Tuning a nanobody against a Halomonas DUF302 protein

The starting design is a nanobody that sits against an acidic, largely helical surface of a DUF302 domain-containing protein from Halomonas sp. All structures and outcomes here come from computed models of the interface, not from measurement.

Target: MSWLLEALREAVEAEGMFIVTEAGPTEAAANRGVVIPGNRVIGVFRNDYAVEILRLSVPAMVEAPIRFYVTENEDGSATPSWKTPSHVLAPYLEEGGDALAEIGHELDAVFDAIAHRAVERID

Starting design: QVQLVESGGGSVQAGGSLRLSCAASGVTFSKLRIGWFRQAPGKQREFVAAIYGDAGSTYYADSVKGRFTITRDNAKNTMYLQMDSLKPEDTAVYYCNARPLGSFSPEDDYWGQGTQVTVSS

Computed backbone of the complex, before any changes:
Amino acid sequence: MSWLLEALREAVEAEGMFIVTEAGPTEAAANRGVVIPGNRVIGVFRNDYAVEILRLSVPAMVEAPIRFYVTENEDGSATPSWKTPSHVLAPYLEEGGDALAEIGHELDAVFDAIAHRAVERID
Amino acid sequence: QVQLVESGGGSVQAGGSLRLSCAASGVTFSKLRIGWFRQAPGKQREFVAAIYGDAGSTYYADSVKGRFTITRDNAKNTMYLQMDSLKPEDTAVYYCNARPLGSFSPEDDYWGQGTQVTVSS
Repeated sequence: MSWLLEALREAVEAEGMFIVTEAGPTEAAANRGVVIPGNRVIGVFRNDYAVEILRLSVPAMVEAPIRFYVTENEDGSATPSWKTPSHVLAPYLEEGGDALAEIGHELDAVFDAIAHRAVERID
Repeated sequence: QVQLVESGGGSVQAGGSLRLSCAASGVTFSKLRIGWFRQAPGKQREFVAAIYGDAGSTYYADSVKGRFTITRDNAKNTMYLQMDSLKPEDTAVYYCNARPLGSFSPEDDYWGQGTQVTVSS
């Protein structure tokens, strides 16, 4: 679990993005005596993307930051997953048009590069 | 020096096909949005299709979706636009374009010289 999280943090910065939020229930649950597998949500974004999205669709900004999800497997390994940014932004395309769709597809490439880099670090 | 050189334009009857090529030098595709724009006489330049970064996700304007296919060959540093089921409305100068991912300044864009596509009815 911690290996993938560290690799993901490094990959985010290497790809020129920022971790802007991080949350998960595991530590809080343990503090009240409930044990669950590792579970973290990692919000990734950058201010210039945020400003361009806001210019195209203010409601779309509710989806920022776009997030990686890291879950712990039974064997102690971890699995990263995410919704593609183009999928996340799709509900706003009637308002945001091709320009917003292009931002979504650009961010798809960025998130894929982050995930690929993080996995290469572990292997 | 970055250079983008289009080829493959020409004249075709409606319903026909053409394949455009864009050869790039001085740049690699891995951190770029690369794509095609077109400009018909008297109209503004409009987006046609793009490929984004190493992942290679694609996006198409609604007017060409299902008829045009954008691809690339990283070994040849070349991108292609396969245009099928061509209509007279597709008549335009087609421009190859490259933009760094995350850039929102038009000055960062690279443009080719353009290639004419003419579709007669």

Numbering is sequential along each chain. The binder's Arg33 (CDR1), Phe47 (framework) and Tyr52 (CDR2) gather around target Glu102, while its Tyr59 reaches target Asp98. In CDR3, the Gly102 backbone hydrogen-bonds to target Tyr49 and Glu106. Each mutant is built on the best design so far, called the template.

S103V changes a CDR3 serine that grazes target Glu106. The model says it weakens the interface. No reliable pose emerges, so contacts cannot explain why.

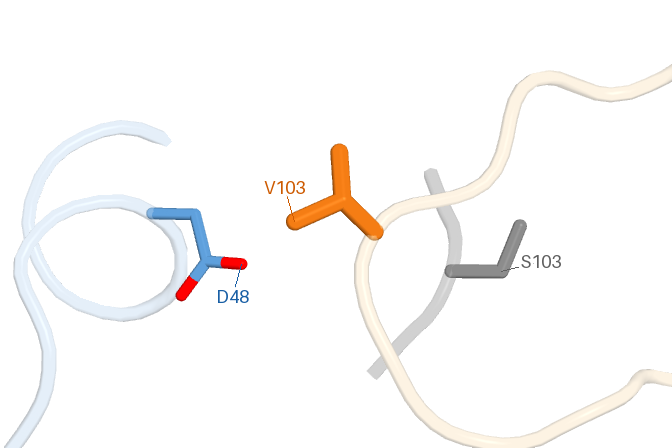
S103V overlaid on the template's pose near target Asp48, with the old side chain gray, the new one orange and the target blue. Only one of the repeated predictions is pictured each time, with dashes for its possible hydrogen bonds; the text follows the consensus of the predictions, so the two can differ.

Y59K replaces the CDR2 tyrosine that hydrogen-bonds to target Asp98 and lies against Asp98, Ala101 and His105. One would expect this mutant to bind more weakly than the template. Its placement is uncertain, but a positive charge apparently cannot substitute for the tyrosine.

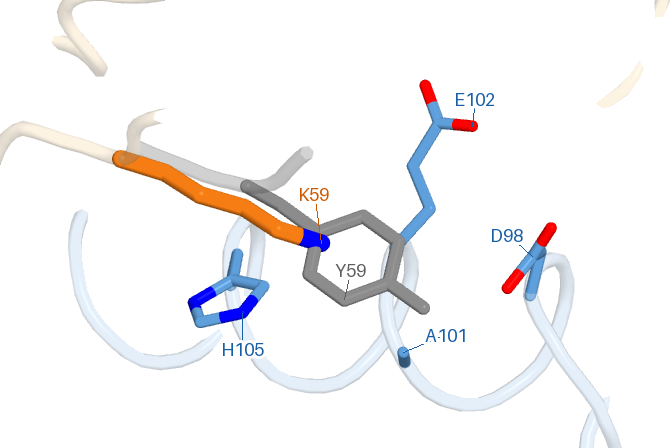
Y59K beside target Asp98, Ala101, Glu102 and His105.

F29L+S103V changes CDR1's Phe29, which has no lasting target contact, along with the serine beside target Glu106. Relative to the template, the pair weakens the predicted association. No clear pose results, and Leu29 evidently fails to rescue Val103.

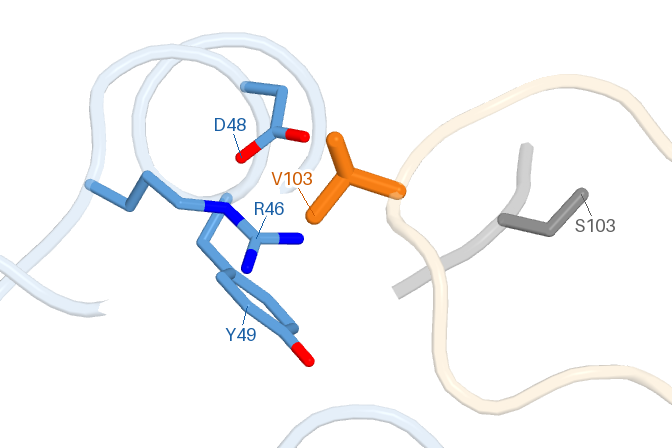
S103V from this pair, overlaid near target Arg46, Asp48 and Tyr49.

K31T removes a CDR1 lysine with no regular partner on the target. Our calculations indicate that it disfavors complex formation. The pose is unresolved, though losing positive charge may hurt against an acidic target.

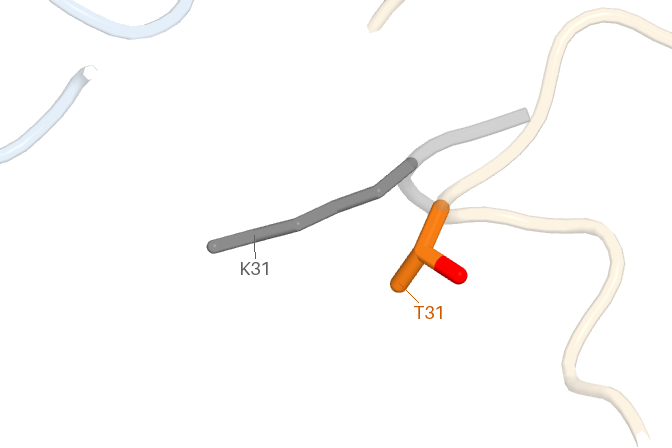
K31T overlaid on the template's pose, with no target residue close enough to draw.

Y52L+T58P alters CDR2, where Tyr52 hydrogen-bonds to target Glu102 and rests on Glu102, His105 and Glu106, while Thr58 brushes target His105. After these mutations, the binder is predicted to hold on more loosely. It finds no dependable pose, and either the lost ring or proline's backbone constraint could be responsible.

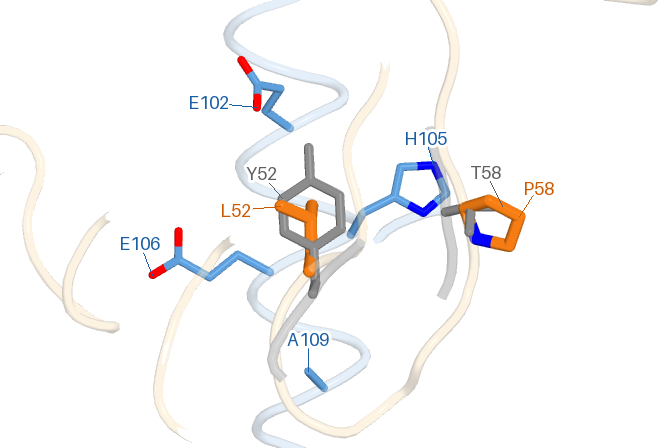
Y52L+T58P overlaid near target Glu102, His105, Glu106 and Ala109.

T28I+S103V changes CDR1's Thr28, which makes no persistent contact, and again the serine skimming target Glu106. The model says the interface weakens, leaving the pose undefined. Val103, unfavorable alone, may be the cause.

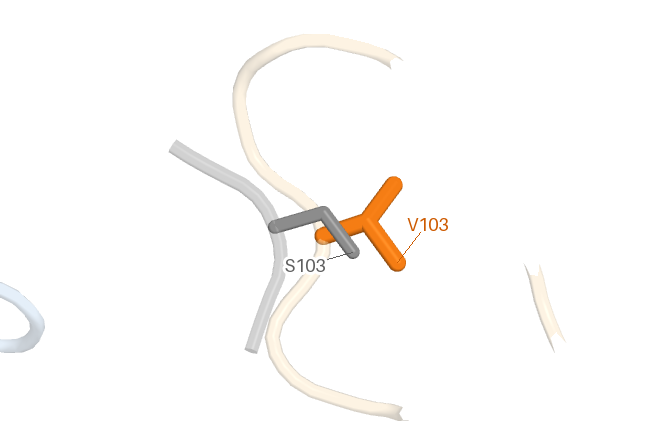
S103V from this pair in overlay, with no target residue close enough to draw.

F104H replaces the CDR3 phenylalanine lying across target Asp48, Tyr49 and Glu52. One would expect weaker binding than the template's. The mutant cannot be placed reliably, and this patch plausibly prefers a larger, less polar ring.

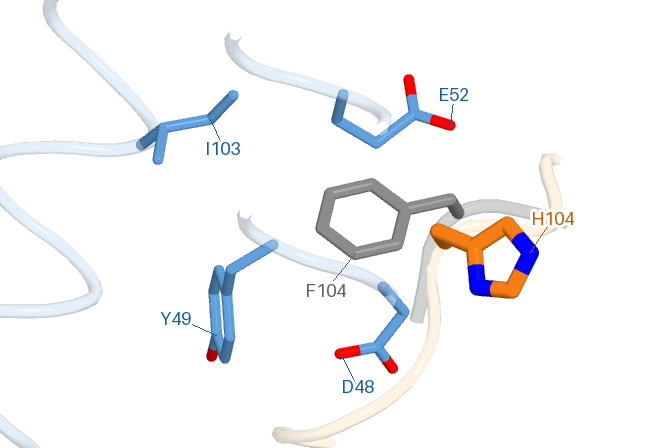
F104H overlaid near target Asp48, Tyr49, Glu52 and Ile103.

Y52I+G53R replaces the tyrosine bonded to target Glu102 and the neighboring glycine, which just reaches target Ala109. Relative to the template, the predicted association weakens. With no settled pose, lost tyrosine contacts and crowding by arginine both remain possible causes.

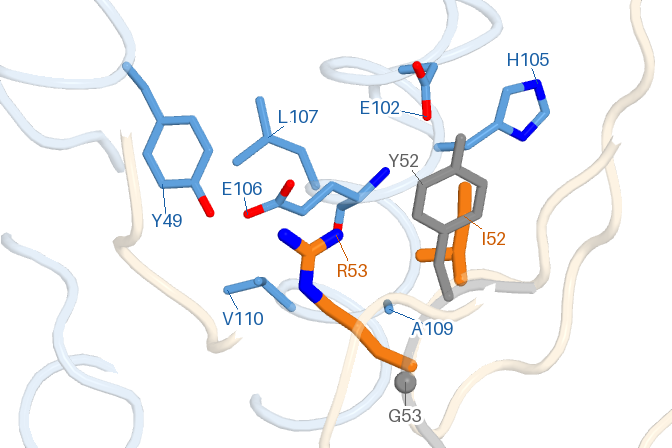
Y52I+G53R overlaid near target Glu102, His105, Glu106 and Ala109.

Y59I puts a branched hydrocarbon in place of the tyrosine covering target Asp98, Ala101 and His105. Our calculations indicate that this disfavors the complex. The pose is uncertain, but hydrophobicity alone seems insufficient here.

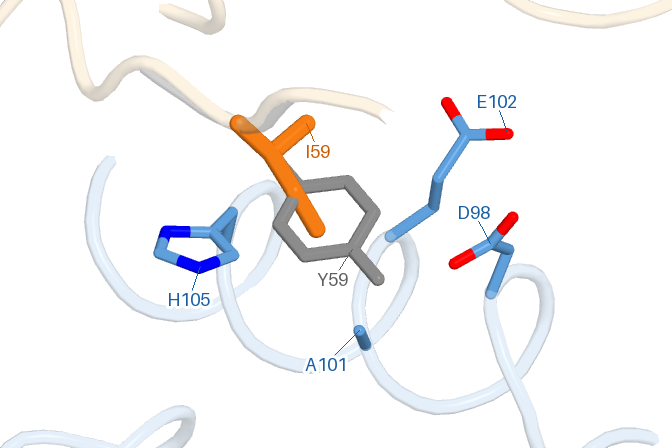
Y59I overlaid near target Asp98, Ala101, Glu102 and His105.

S57Y enlarges a CDR2 serine in slight contact with target His105 and Asp108. Afterward, the binder's predicted hold is looser than the template's. No convincing pose appears, perhaps because the ring lacks room.

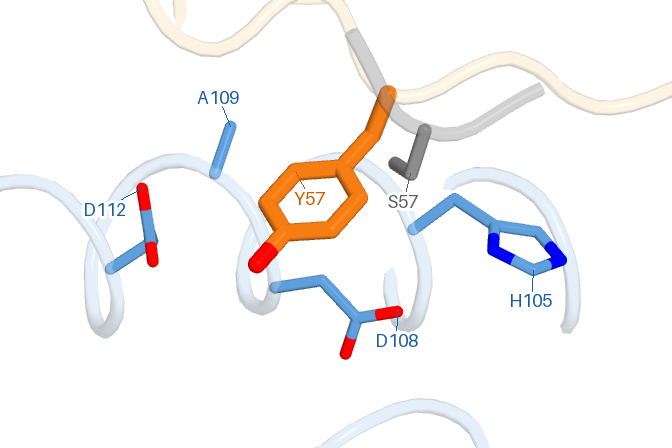
S57Y beside target His105, Asp108, Ala109 and Asp112.

R33W+L101H replaces the arginine salt-bridged to target Glu102 and the CDR3 leucine resting on target Glu106. The model says the pair weakens the interface, and it offers no trustworthy pose. Losing the charge pair is a plausible cause, though neither mutation is tested alone.

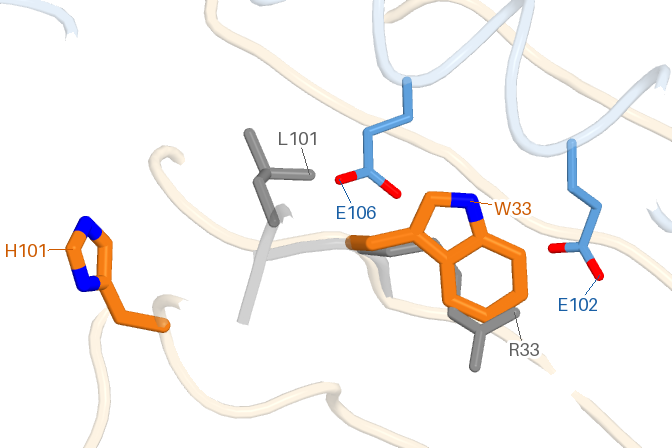
R33W+L101H overlaid near target Glu102 and Glu106.

Y59F keeps the ring that lies on target Ala101 and His105 but removes the hydroxyl, the likely partner of target Asp98. One would expect this mutant to bind more weakly. Its pose is unresolved, but with lysine and isoleucine also falling short, the position probably needs ring and hydroxyl together.

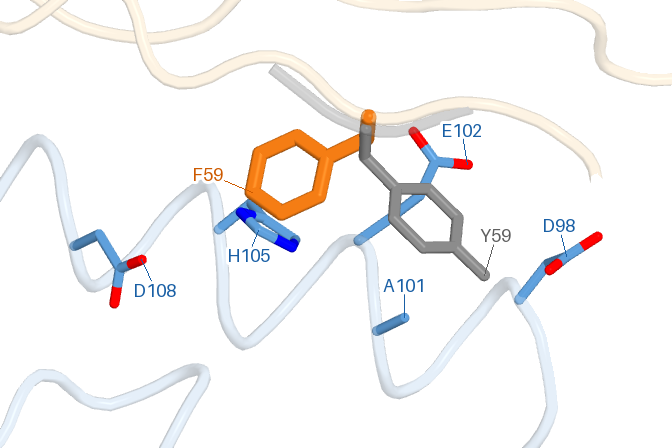
Y59F overlaid near target Asp98, Ala101 and His105.

D109Q neutralizes a CDR3 aspartate that has no stable target contact. Relative to the template, it greatly strengthens the predicted association, and this mutant becomes the template. Gln109 makes no stable contact either, but binder Phe104 now also meets target Ile103. Less repulsion from the acidic target, or a shift in the loop, may explain the gain.

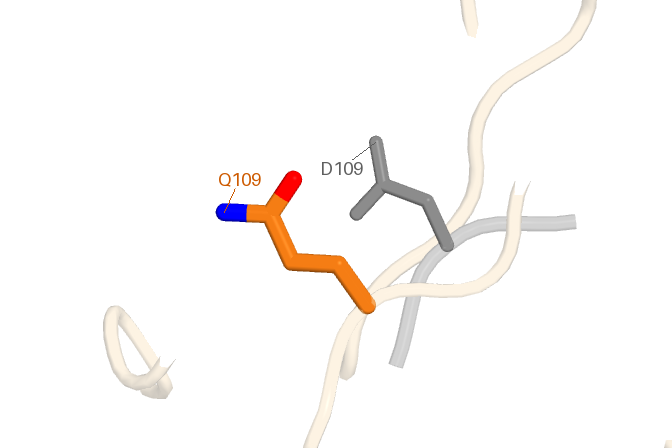
D109Q, with no target residue close enough to draw.

T28I+F29L changes adjacent CDR1 residues, neither in sustained contact with the target. Our calculations indicate that the pair favors complex formation, so both join the template. Neither new residue engages the target. Binder Lys31 loses a salt bridge to target Glu15 and a like-charge encounter with target Arg117, both present in the preceding template. The loop may have shifted, but these contacts do not clearly explain the gain, and neither mutation can take sole credit.

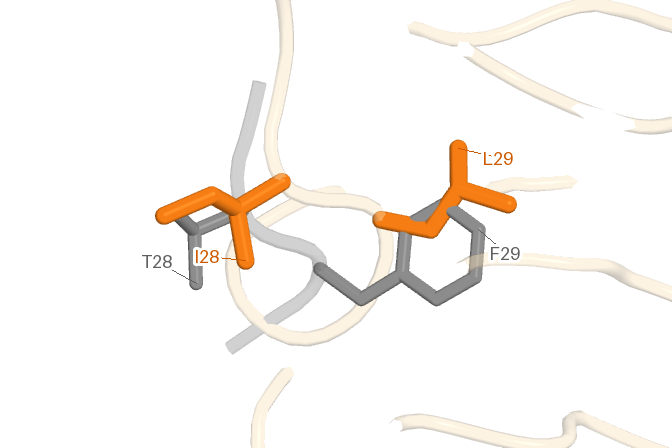
T28I+F29L, with no target residue close enough to draw.

Y52A+G102Y trims the tyrosine lying on target Glu102, His105 and Glu106, and enlarges the glycine whose backbone bonds to target Tyr49 and Glu106. After this, the binder is predicted to hold on far more loosely. It has no reliable pose, which could reflect the missing CDR2 ring, crowding in CDR3, or both.

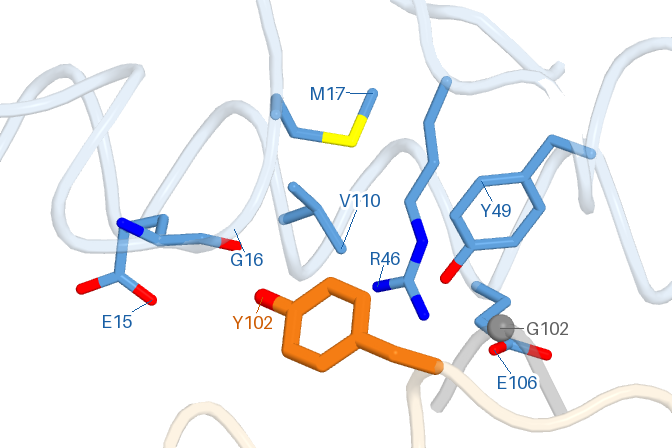
G102Y overlaid near target Arg46, Tyr49, Glu106 and Val110.

R99K+G102L changes a CDR3 arginine, salt-bridged to target Glu106 in this template, and that same backbone-bonded glycine. The model says the pair strengthens the interface, and both are carried forward. Lys99 keeps the salt bridge. Leu102 makes backbone hydrogen bonds to target Arg46 and Glu106 and nestles against Tyr49, Glu106, Leu107 and Val110. Binder Leu101 gains contact with target Ala109 and Val110, and binder Arg33 with target Glu106, while binder Ala55 and Tyr59 lose contact with target Ala109 and Glu102, respectively. Added hydrophobic packing probably drives the gain, although leucine's share is not isolated from lysine's.

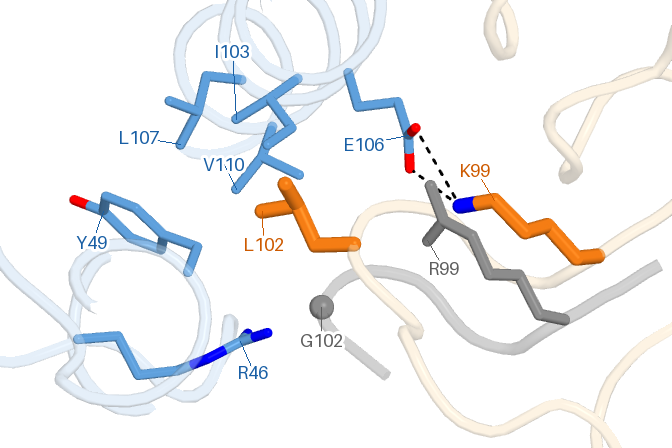
R99K+G102L beside target Arg46, Tyr49, Glu106, Leu107 and Val110.

Y52I, now alone, replaces the tyrosine that bonds to target Glu102 and also covers His105 and Glu106. One would expect far weaker binding than the template's. Ile52 still touches target His105 and Glu106 but loses both its hydrogen bond and its packing with Glu102. Binder Arg33 gains packing there, yet binder Leu101 loses target Glu106 and Ala109, and binder Leu102 loses target Tyr49. The tyrosine therefore seems both to grip the helix and to support CDR3.

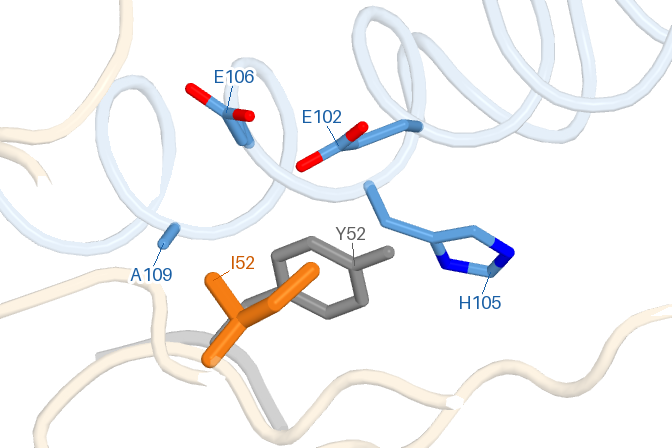
Y52I beside target Glu102, His105, Glu106 and Ala109.

A50S adds a hydroxyl to a CDR2 alanine that scarcely reaches target Glu102. Relative to the template, it greatly weakens the predicted association. Ser50 hydrogen-bonds to that glutamate, while binder Leu102 loses contact with target Tyr49. The glutamate already has polar partners, so the new bond may not repay the cost of stripping water from serine.

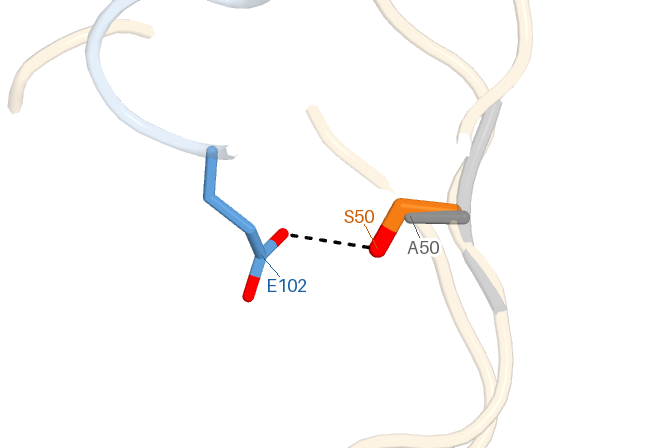
A50S beside target Glu102.

The best design carries T28I+F29L+R99K+G102L+D109Q. It is predicted to bind far better than the starting design, and its interface is modelled with confidence.

Final design: QVQLVESGGGSVQAGGSLRLSCAASGVILSKLRIGWFRQAPGKQREFVAAIYGDAGSTYYADSVKGRFTITRDNAKNTMYLQMDSLKPEDTAVYYCNAKPLLSFSPEDQYWGQGTQVTVSS

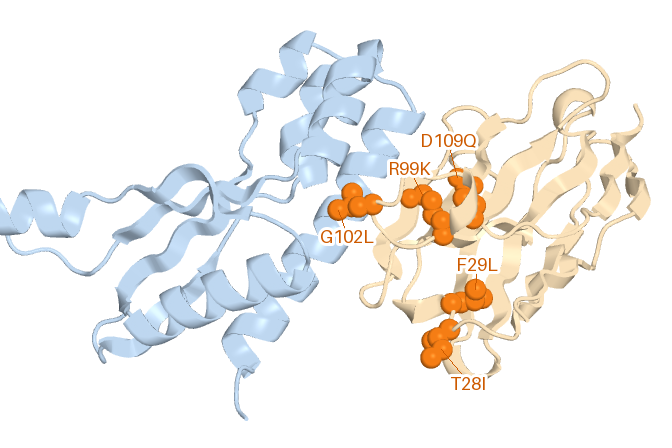
The final complex, with the target pale blue, the binder pale orange and the changed side chains as orange spheres.

Against this target, the predictions favor positive side chains facing the helix's glutamates: binder Arg33 at target Glu102, and binder Lys99 at target Glu106. They favor tyrosines at binder positions 52 and 59, combining packing with hydrogen bonds to target Glu102 and Asp98, where framework Phe47 also rests. In CDR3 they favor hydrophobic side chains, with Leu101 and Leu102 around target Val110 and Phe104 across target Tyr49 and Ile103. Away from direct contact, they prefer neutral glutamine to aspartate at binder position 109, and Ile28 paired with Leu29.

They argue against replacing either tyrosine or making Phe104 a histidine, and against Thr31, Tyr57 or Val103 in the binder, at least in the starting design. They also disfavor binder Ser50, a reminder that an extra hydrogen bond need not improve predicted binding.